A tryptophan, the bulkiest of the amino acids, sat beside a tyrosine on one strand of the target, a Gnk2-homologous domain-containing protein from Pentapetalae. Its partner in this study was a minibinder of 63 residues, altered in successive trials that each started from the running best. All structures and binding effects came from computer modelling, and none was measured.

Target sequence: MSYLYSKTPITGFGSGSLGLSQNQAYGLALCRGDVKTTDCRACVAEAGTEIRKRCQLNKGAVIWYDYCLLKYSNLDFIGKIDNQNKFALYNVRNVSDPLYFNEKTKELLGKLAEEAYVSSKMFATGEMEIKESRKLYGLVQCTRDLSSADCKMCIDGAIGKLPRCCDGKEGGRVVGGSCNVRYEIYPFVNA

Starting binder sequence: MKLIKVSKNKKGVELEVDFNGDSKIIVLIKYPDKPPFAFKAKDDNGNYKIVAIYPDGKIEIIE

The model could not place the starting binder on the target with confidence.

## Trial 1: position 29

The change I29K, in the binder's third strand, left the modelled interaction about the same. Lysine put a flexible, charged side chain in place of a branched hydrocarbon, but neither version docked reliably, so there were no contacts to compare. The starting design remained the running best.

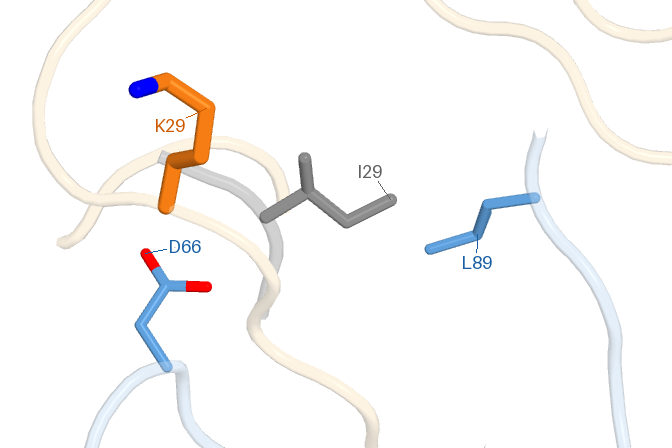
The change I29K near target D66 and L89, with the old side chain in gray, the new one in orange and target residues in blue. Throughout, dashed lines are the polar contacts of just the one model drawn; some don't hold up in repeat predictions, and the text doesn't count them.

## Trial 2: position 37

F37N, in the fourth strand, made no appreciable difference to the modelled interaction. The binder's position was as uncertain with a small polar amide as with an aromatic ring, and the change was set aside.

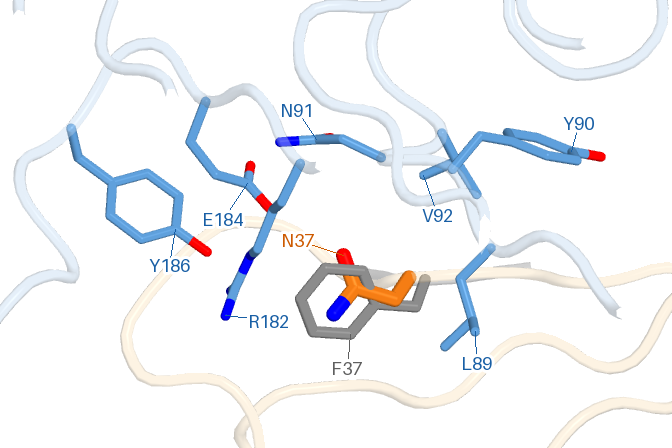
The change F37N, shown with target residues including L89, Y90, N91 and V92.

## Trial 3: position 14

With E14L, in the second strand, the modelled interaction became stronger. The binder now had a credible placement, in which L14 rested against R54 on a target helix. An arginine might seem to call for an acidic partner, but its charged tip is carried on a hydrocarbon stem that leucine can cover. Removing the glutamate may also have avoided repulsion from nearby target E50, although the earlier placement was too uncertain to show this. The design became the running best.

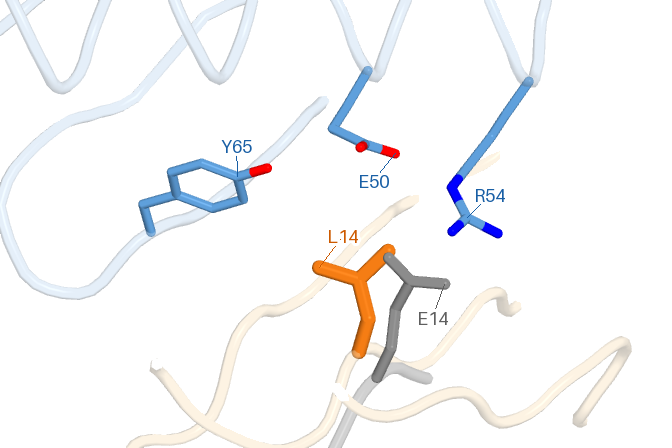
The change E14L, with target E50, R54 and Y65.

## Trial 4: position 28

L28F, in the third strand, strengthened the modelled interaction. Both leucine and phenylalanine formed a backbone hydrogen bond with target W64 and lay against target Y65, while binder S23 gained contact with target G60. Since position 28 kept the same partners, the benefit may have come from a better fit between a broad aromatic ring and the tyrosine. F28 was carried forward.

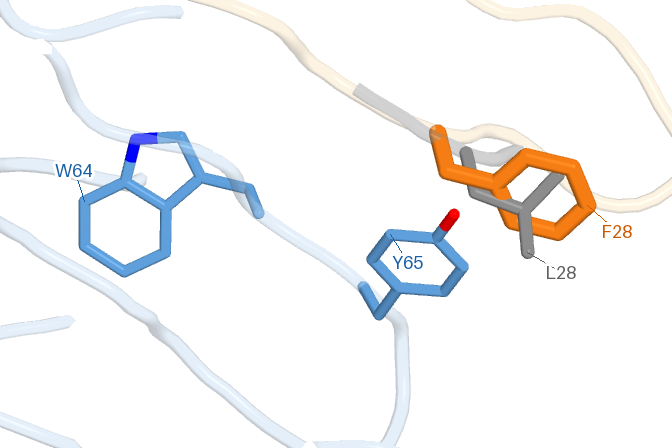
The change L28F, with target W64 and Y65.

## Trial 5: positions 20 and 38

Together, N20E in a loop and A38T in the fourth strand weakened the modelled interaction. Binder N20 had grazed target Q84, whereas E20 found no lasting partner. T38 kept alanine's backbone pairing and contact with target Y90, added a hydrogen bond to that residue's backbone, and reached target V92.

Elsewhere, binder E16 and D22 gained contact with target R54 and K59, but binder S23, I25 and F37 parted from target G60, V62 and L89, respectively. Local gains thus came with losses across the interface. Neither change could be blamed individually, and both were dropped.

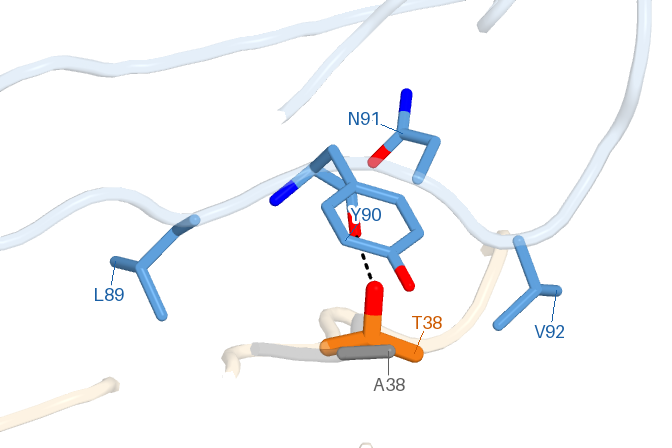
The change A38T, with target L89, Y90, N91 and V92.

## Trial 6: position 37

The modelled interaction grew stronger with F37L. Leucine touched target L89 and N91, just as phenylalanine had, so the contacts did not explain the gain. A smaller nonpolar side chain may simply have fitted more easily. The asparagine of trial 2 offered no fair comparison, having been tested before the binder had a settled placement. L37 joined the running best.

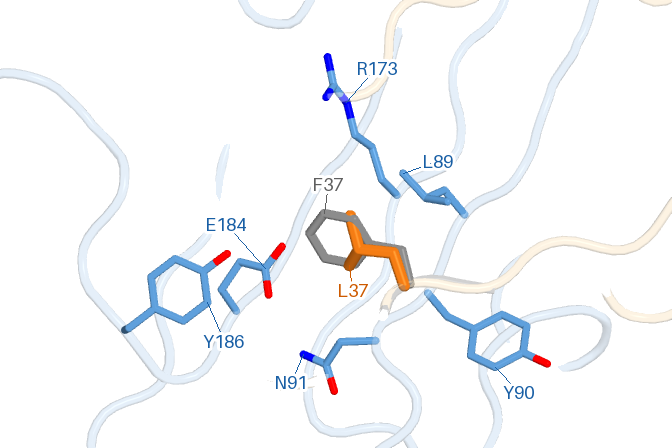
The change F37L, shown with target residues including L89, Y90 and N91.

## Trial 7: positions 26 and 40

I26L and K40V, in the third and fourth strands, together made the modelled interaction stronger. L26 preserved isoleucine's backbone hydrogen bonds with target V62 and W64 and its contacts with target R54, C55 and I63, and it also reached target I51. Leucine branches farther from the backbone, which may have suited this largely nonpolar patch between helix and strand.

Binder K40 had made no consistent contact, but V40 paired its backbone with target A88 and leaned against target Y90. Valine favors strand geometry and could have helped extend the pairing. Binder M1, L14 and F19 lost contact with target F87, E50 and N85, respectively. Both changes were kept, their separate contributions unknown.

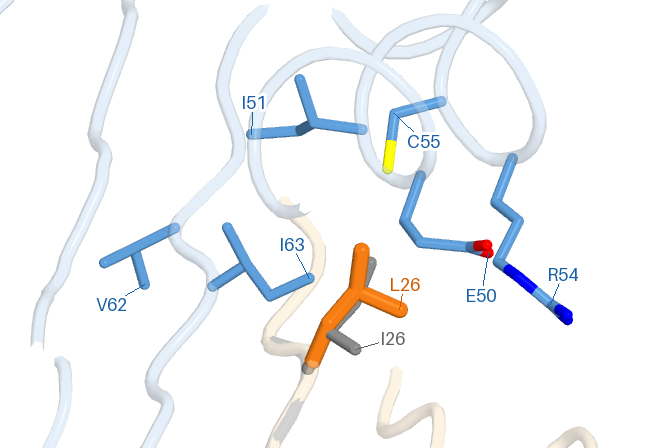
The change I26L, shown with target residues including I51, R54, C55, V62 and I63.

## Trial 8: positions 23 and 30

Combining S23R and K30P, both in the third strand, gave a weaker modelled interaction. Serine had only brushed target N58 and G60, whereas arginine lay against G60 and hydrogen-bonded to target S73 and N74. P30 touched target D66, where lysine had lacked a regular partner.

Despite these and other added contacts, binder V40 lost its hold on target A88 and Y90. Proline restricts the backbone and could have distorted the sheet, but the trial did not separate its effect from that of the arginine. The running best was unchanged.

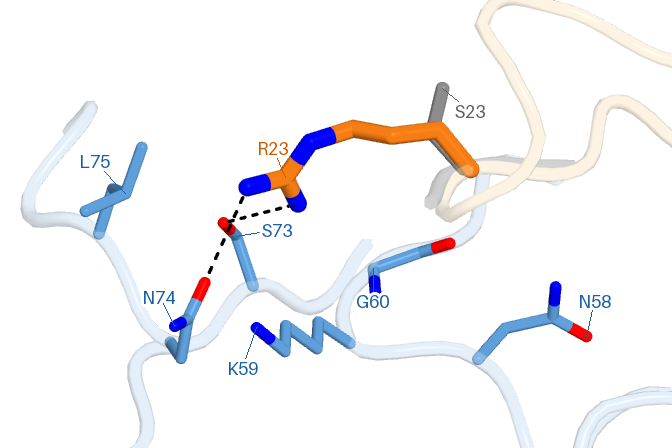
The change S23R, shown with target residues including N58, G60, S73 and N74.

## Trial 9: positions 14, 16, 25 and 38

The modelled interaction weakened when L14H, E16D, I25A and A38E were made together. In the second strand, H14 stayed against target R54, reached E50 and hydrogen-bonded to Y65. The shorter D16 retained glutamate's salt bridge with R54 but no longer packed against it. In the fourth strand, E38 added a hydrogen bond to target Y90 and contact with V92.

In the third strand, I25 had covered target W64 and N85, while alanine only skimmed V62 and W64. Binder F19 gained contact with W64 and N85, but L26 lost target I51 and V40 lost its backbone bond to target A88. The new polar bonds may have been poor compensation for lost packing and strand pairing. None of the changes was retained.

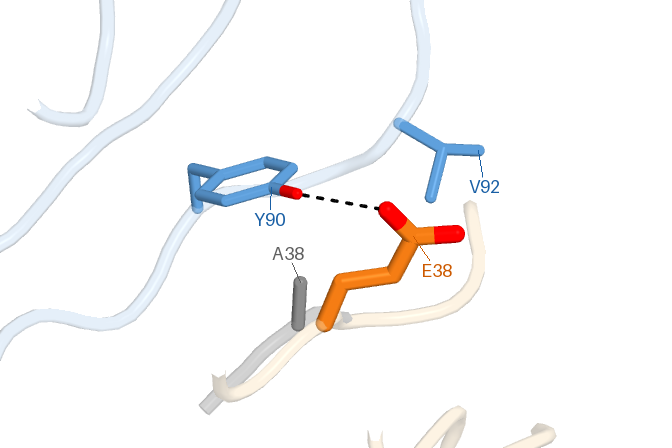
The change A38E, with target Y90 and V92.

## Trial 10: position 28

F28N on its own weakened the modelled interaction. Asparagine still paired with the backbone of target W64 and touched Y65, but offered far less nonpolar surface. Some contacts formed elsewhere, including binder V27 with W64, while binder E16 lost packing against target R54 and V40 came away from target A88 and Y90. Phenylalanine had now outperformed both leucine and asparagine, suggesting that an aromatic face suited this position, and it stayed.

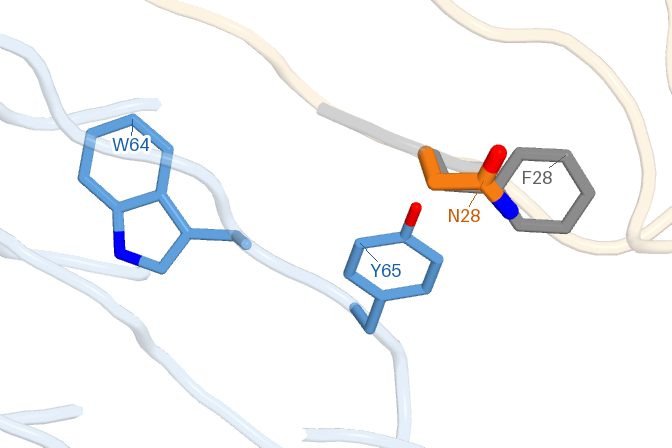
The change F28N, with target W64 and Y65.

## Trial 11: position 35

P35A, in the loop before the fourth strand, left the modelled interaction essentially level. Proline had touched target N91 and R93, and alanine kept only R93, while binder L37 gained contact with target L89. The proline ring appeared dispensable at this edge of the interface, but with no advantage to alanine, P35 remained.

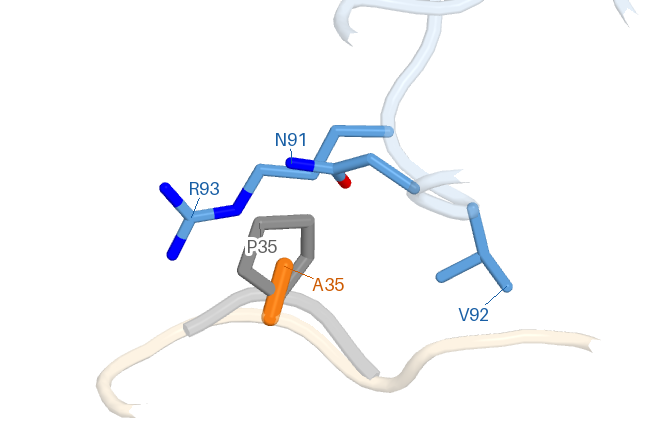
The change P35A, with target N91, V92 and R93.

## Trial 12: positions 18, 23, 25 and 41

D18K, S23R, I25M and A41F jointly produced a stronger modelled interaction. Position 18, in the second strand, had no persistent target contact before or after. F41, in the fourth, had none either, where alanine had lightly touched target K86 and F87.

The informative contacts were in the third strand. R23 again hydrogen-bonded to target S73 and N74, and lay along K59 and G60. M25 kept isoleucine's contacts with target W64 and N85 and extended to K86 and F87, as a long, flexible side chain can. Binder F19, D22 and V27 also gained contact with target N85, K59 and W64, respectively. R23 and M25 were plausible contributors, though neither was tested alone, and S23R had earlier belonged to a weaker pair. All four changes entered the running best.

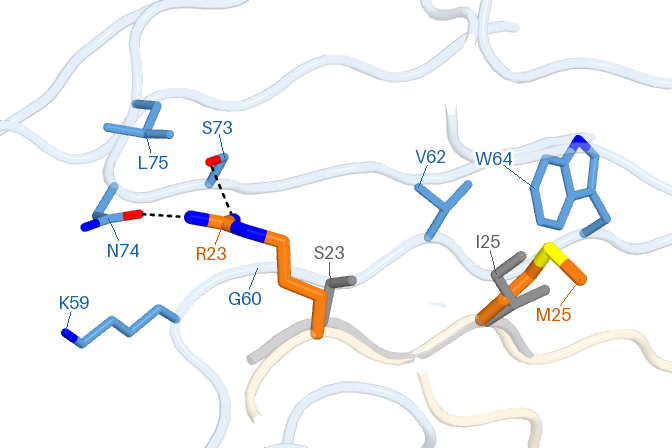
The changes I25M and S23R, shown with target residues including K59, G60, W64, S73 and N74.

## Trial 13: positions 22 and 26

With D22L and L26P, the modelled interaction became far weaker, and the binder could no longer be placed reliably. Loop residue D22 had hydrogen-bonded to target N58 and K59 and formed a salt bridge with K59, which leucine could not reproduce. L26 had contacted target I51, C55 and I63 while pairing with V62 and W64. Proline lacks the backbone amide hydrogen needed for that pairing, making it a likely, though unproven, cause. Both changes were discarded.

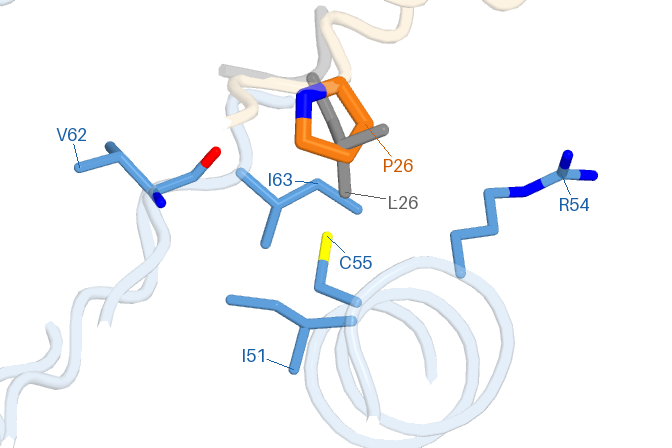
The change L26P, with target I51, R54, C55, V62 and I63.

## Trial 14: positions 26 and 29

L26E and I29M weakened the modelled interaction sharply, again leaving no dependable placement. Glutamate could in principle keep the backbone bonds, but it would bring a charge into the nonpolar patch of target I51, C55 and I63. Burying that charge seemed a likelier problem than substituting methionine for I29, which had touched target L89, although the two were not separated. The running best kept L26 and I29.

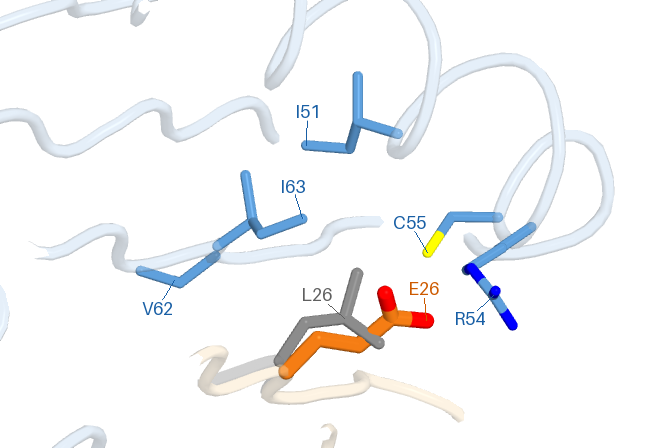
The change L26E, with target I51, R54, C55, V62 and I63.

## Trial 15: position 14

After L14M, the modelled interaction was about as strong as before. Methionine maintained leucine's contact with target R54 and also reached E50 and I63. Either nonpolar side chain apparently served, and the longer reach brought no clear benefit, so L14 stayed.

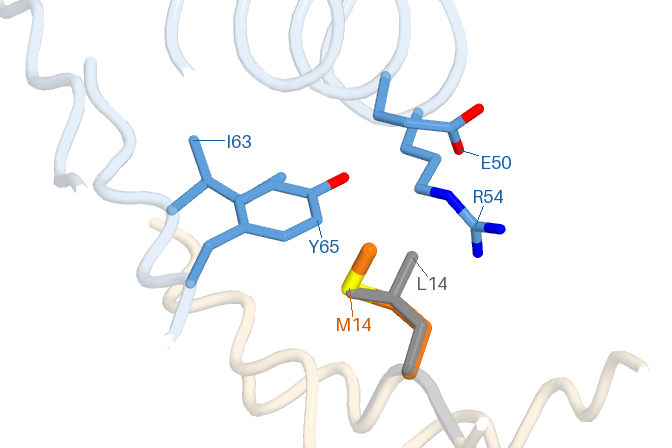
The change L14M, with target E50, R54, I63 and Y65.

## Trial 16: positions 19 and 49

F19K and K49I strengthened the modelled interaction. In the second strand, phenylalanine had rested against the polar target residues Q84 and N85. Lysine instead hydrogen-bonded to the backbone of Q84 and to N85, arguably a better match for that loop. Position 49, in the fifth strand, had no sustained target contact in either form, and binder V40 lost side contact with target A88 while keeping their backbone bond. K19 offered the more direct explanation, but an indirect effect of I49 could not be excluded. Both were kept.

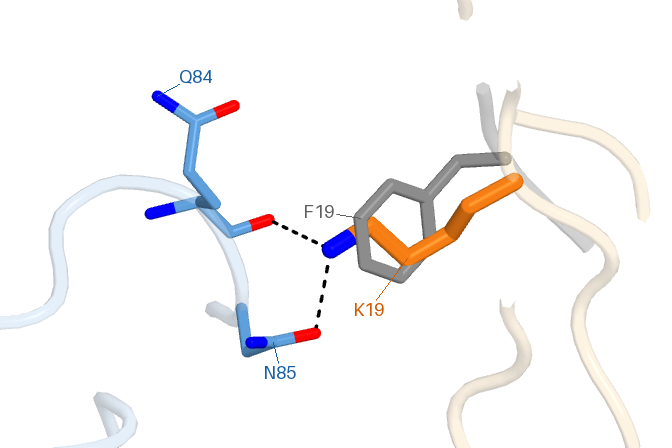
The change F19K, with target Q84 and N85.

This design was the best overall, with a confidently modelled interface and a predicted interaction far stronger than that of the starting binder.

Final binder sequence: MKLIKVSKNKKGVLLEVKKNGDRKMLVFIKYPDKPPLAFVFKDDNGNYIIVAIYPDGKIEIIE

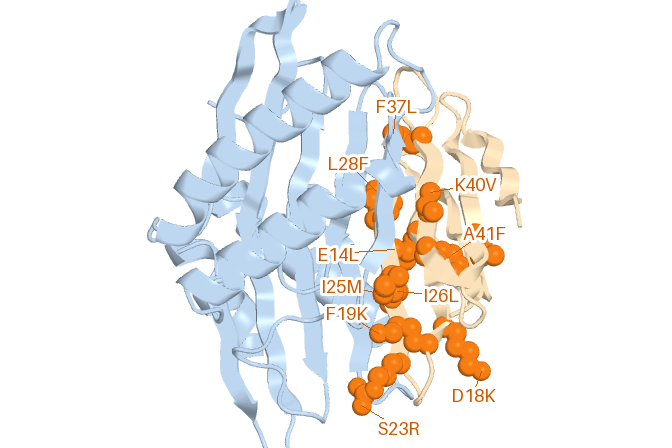
The whole final complex, with the target in pale blue, the binder in pale orange and side chains that differ from the start as orange spheres.

The predictions favored a binder that paired backbone to backbone with two stretches of the target. Binder K24, L26 and F28 ran along target G60, V62 and W64, while binder P36, A38 and V40 ran along target V92, Y90 and A88. Around this framework they favored nonpolar side chains: leucine at 26 against target C55 and I63, an aromatic ring at 28 against Y65, leucine or methionine at 14 against R54, and leucine over phenylalanine at 37 beside N91. Binder M25 and V27 covered target W64 and F87.

At the rim, the favored design used polar groups, with binder E16 meeting target R54, K19 meeting Q84 and N85, and R23 meeting S73 and N74, though these were never tested singly. The predictions argued against a small polar residue at 28 and, from combined changes only, against proline or charge at 26, alanine at 25 and larger polar residues at 38. Extra hydrogen bonds were not enough in designs that also gave up packing or strand pairing.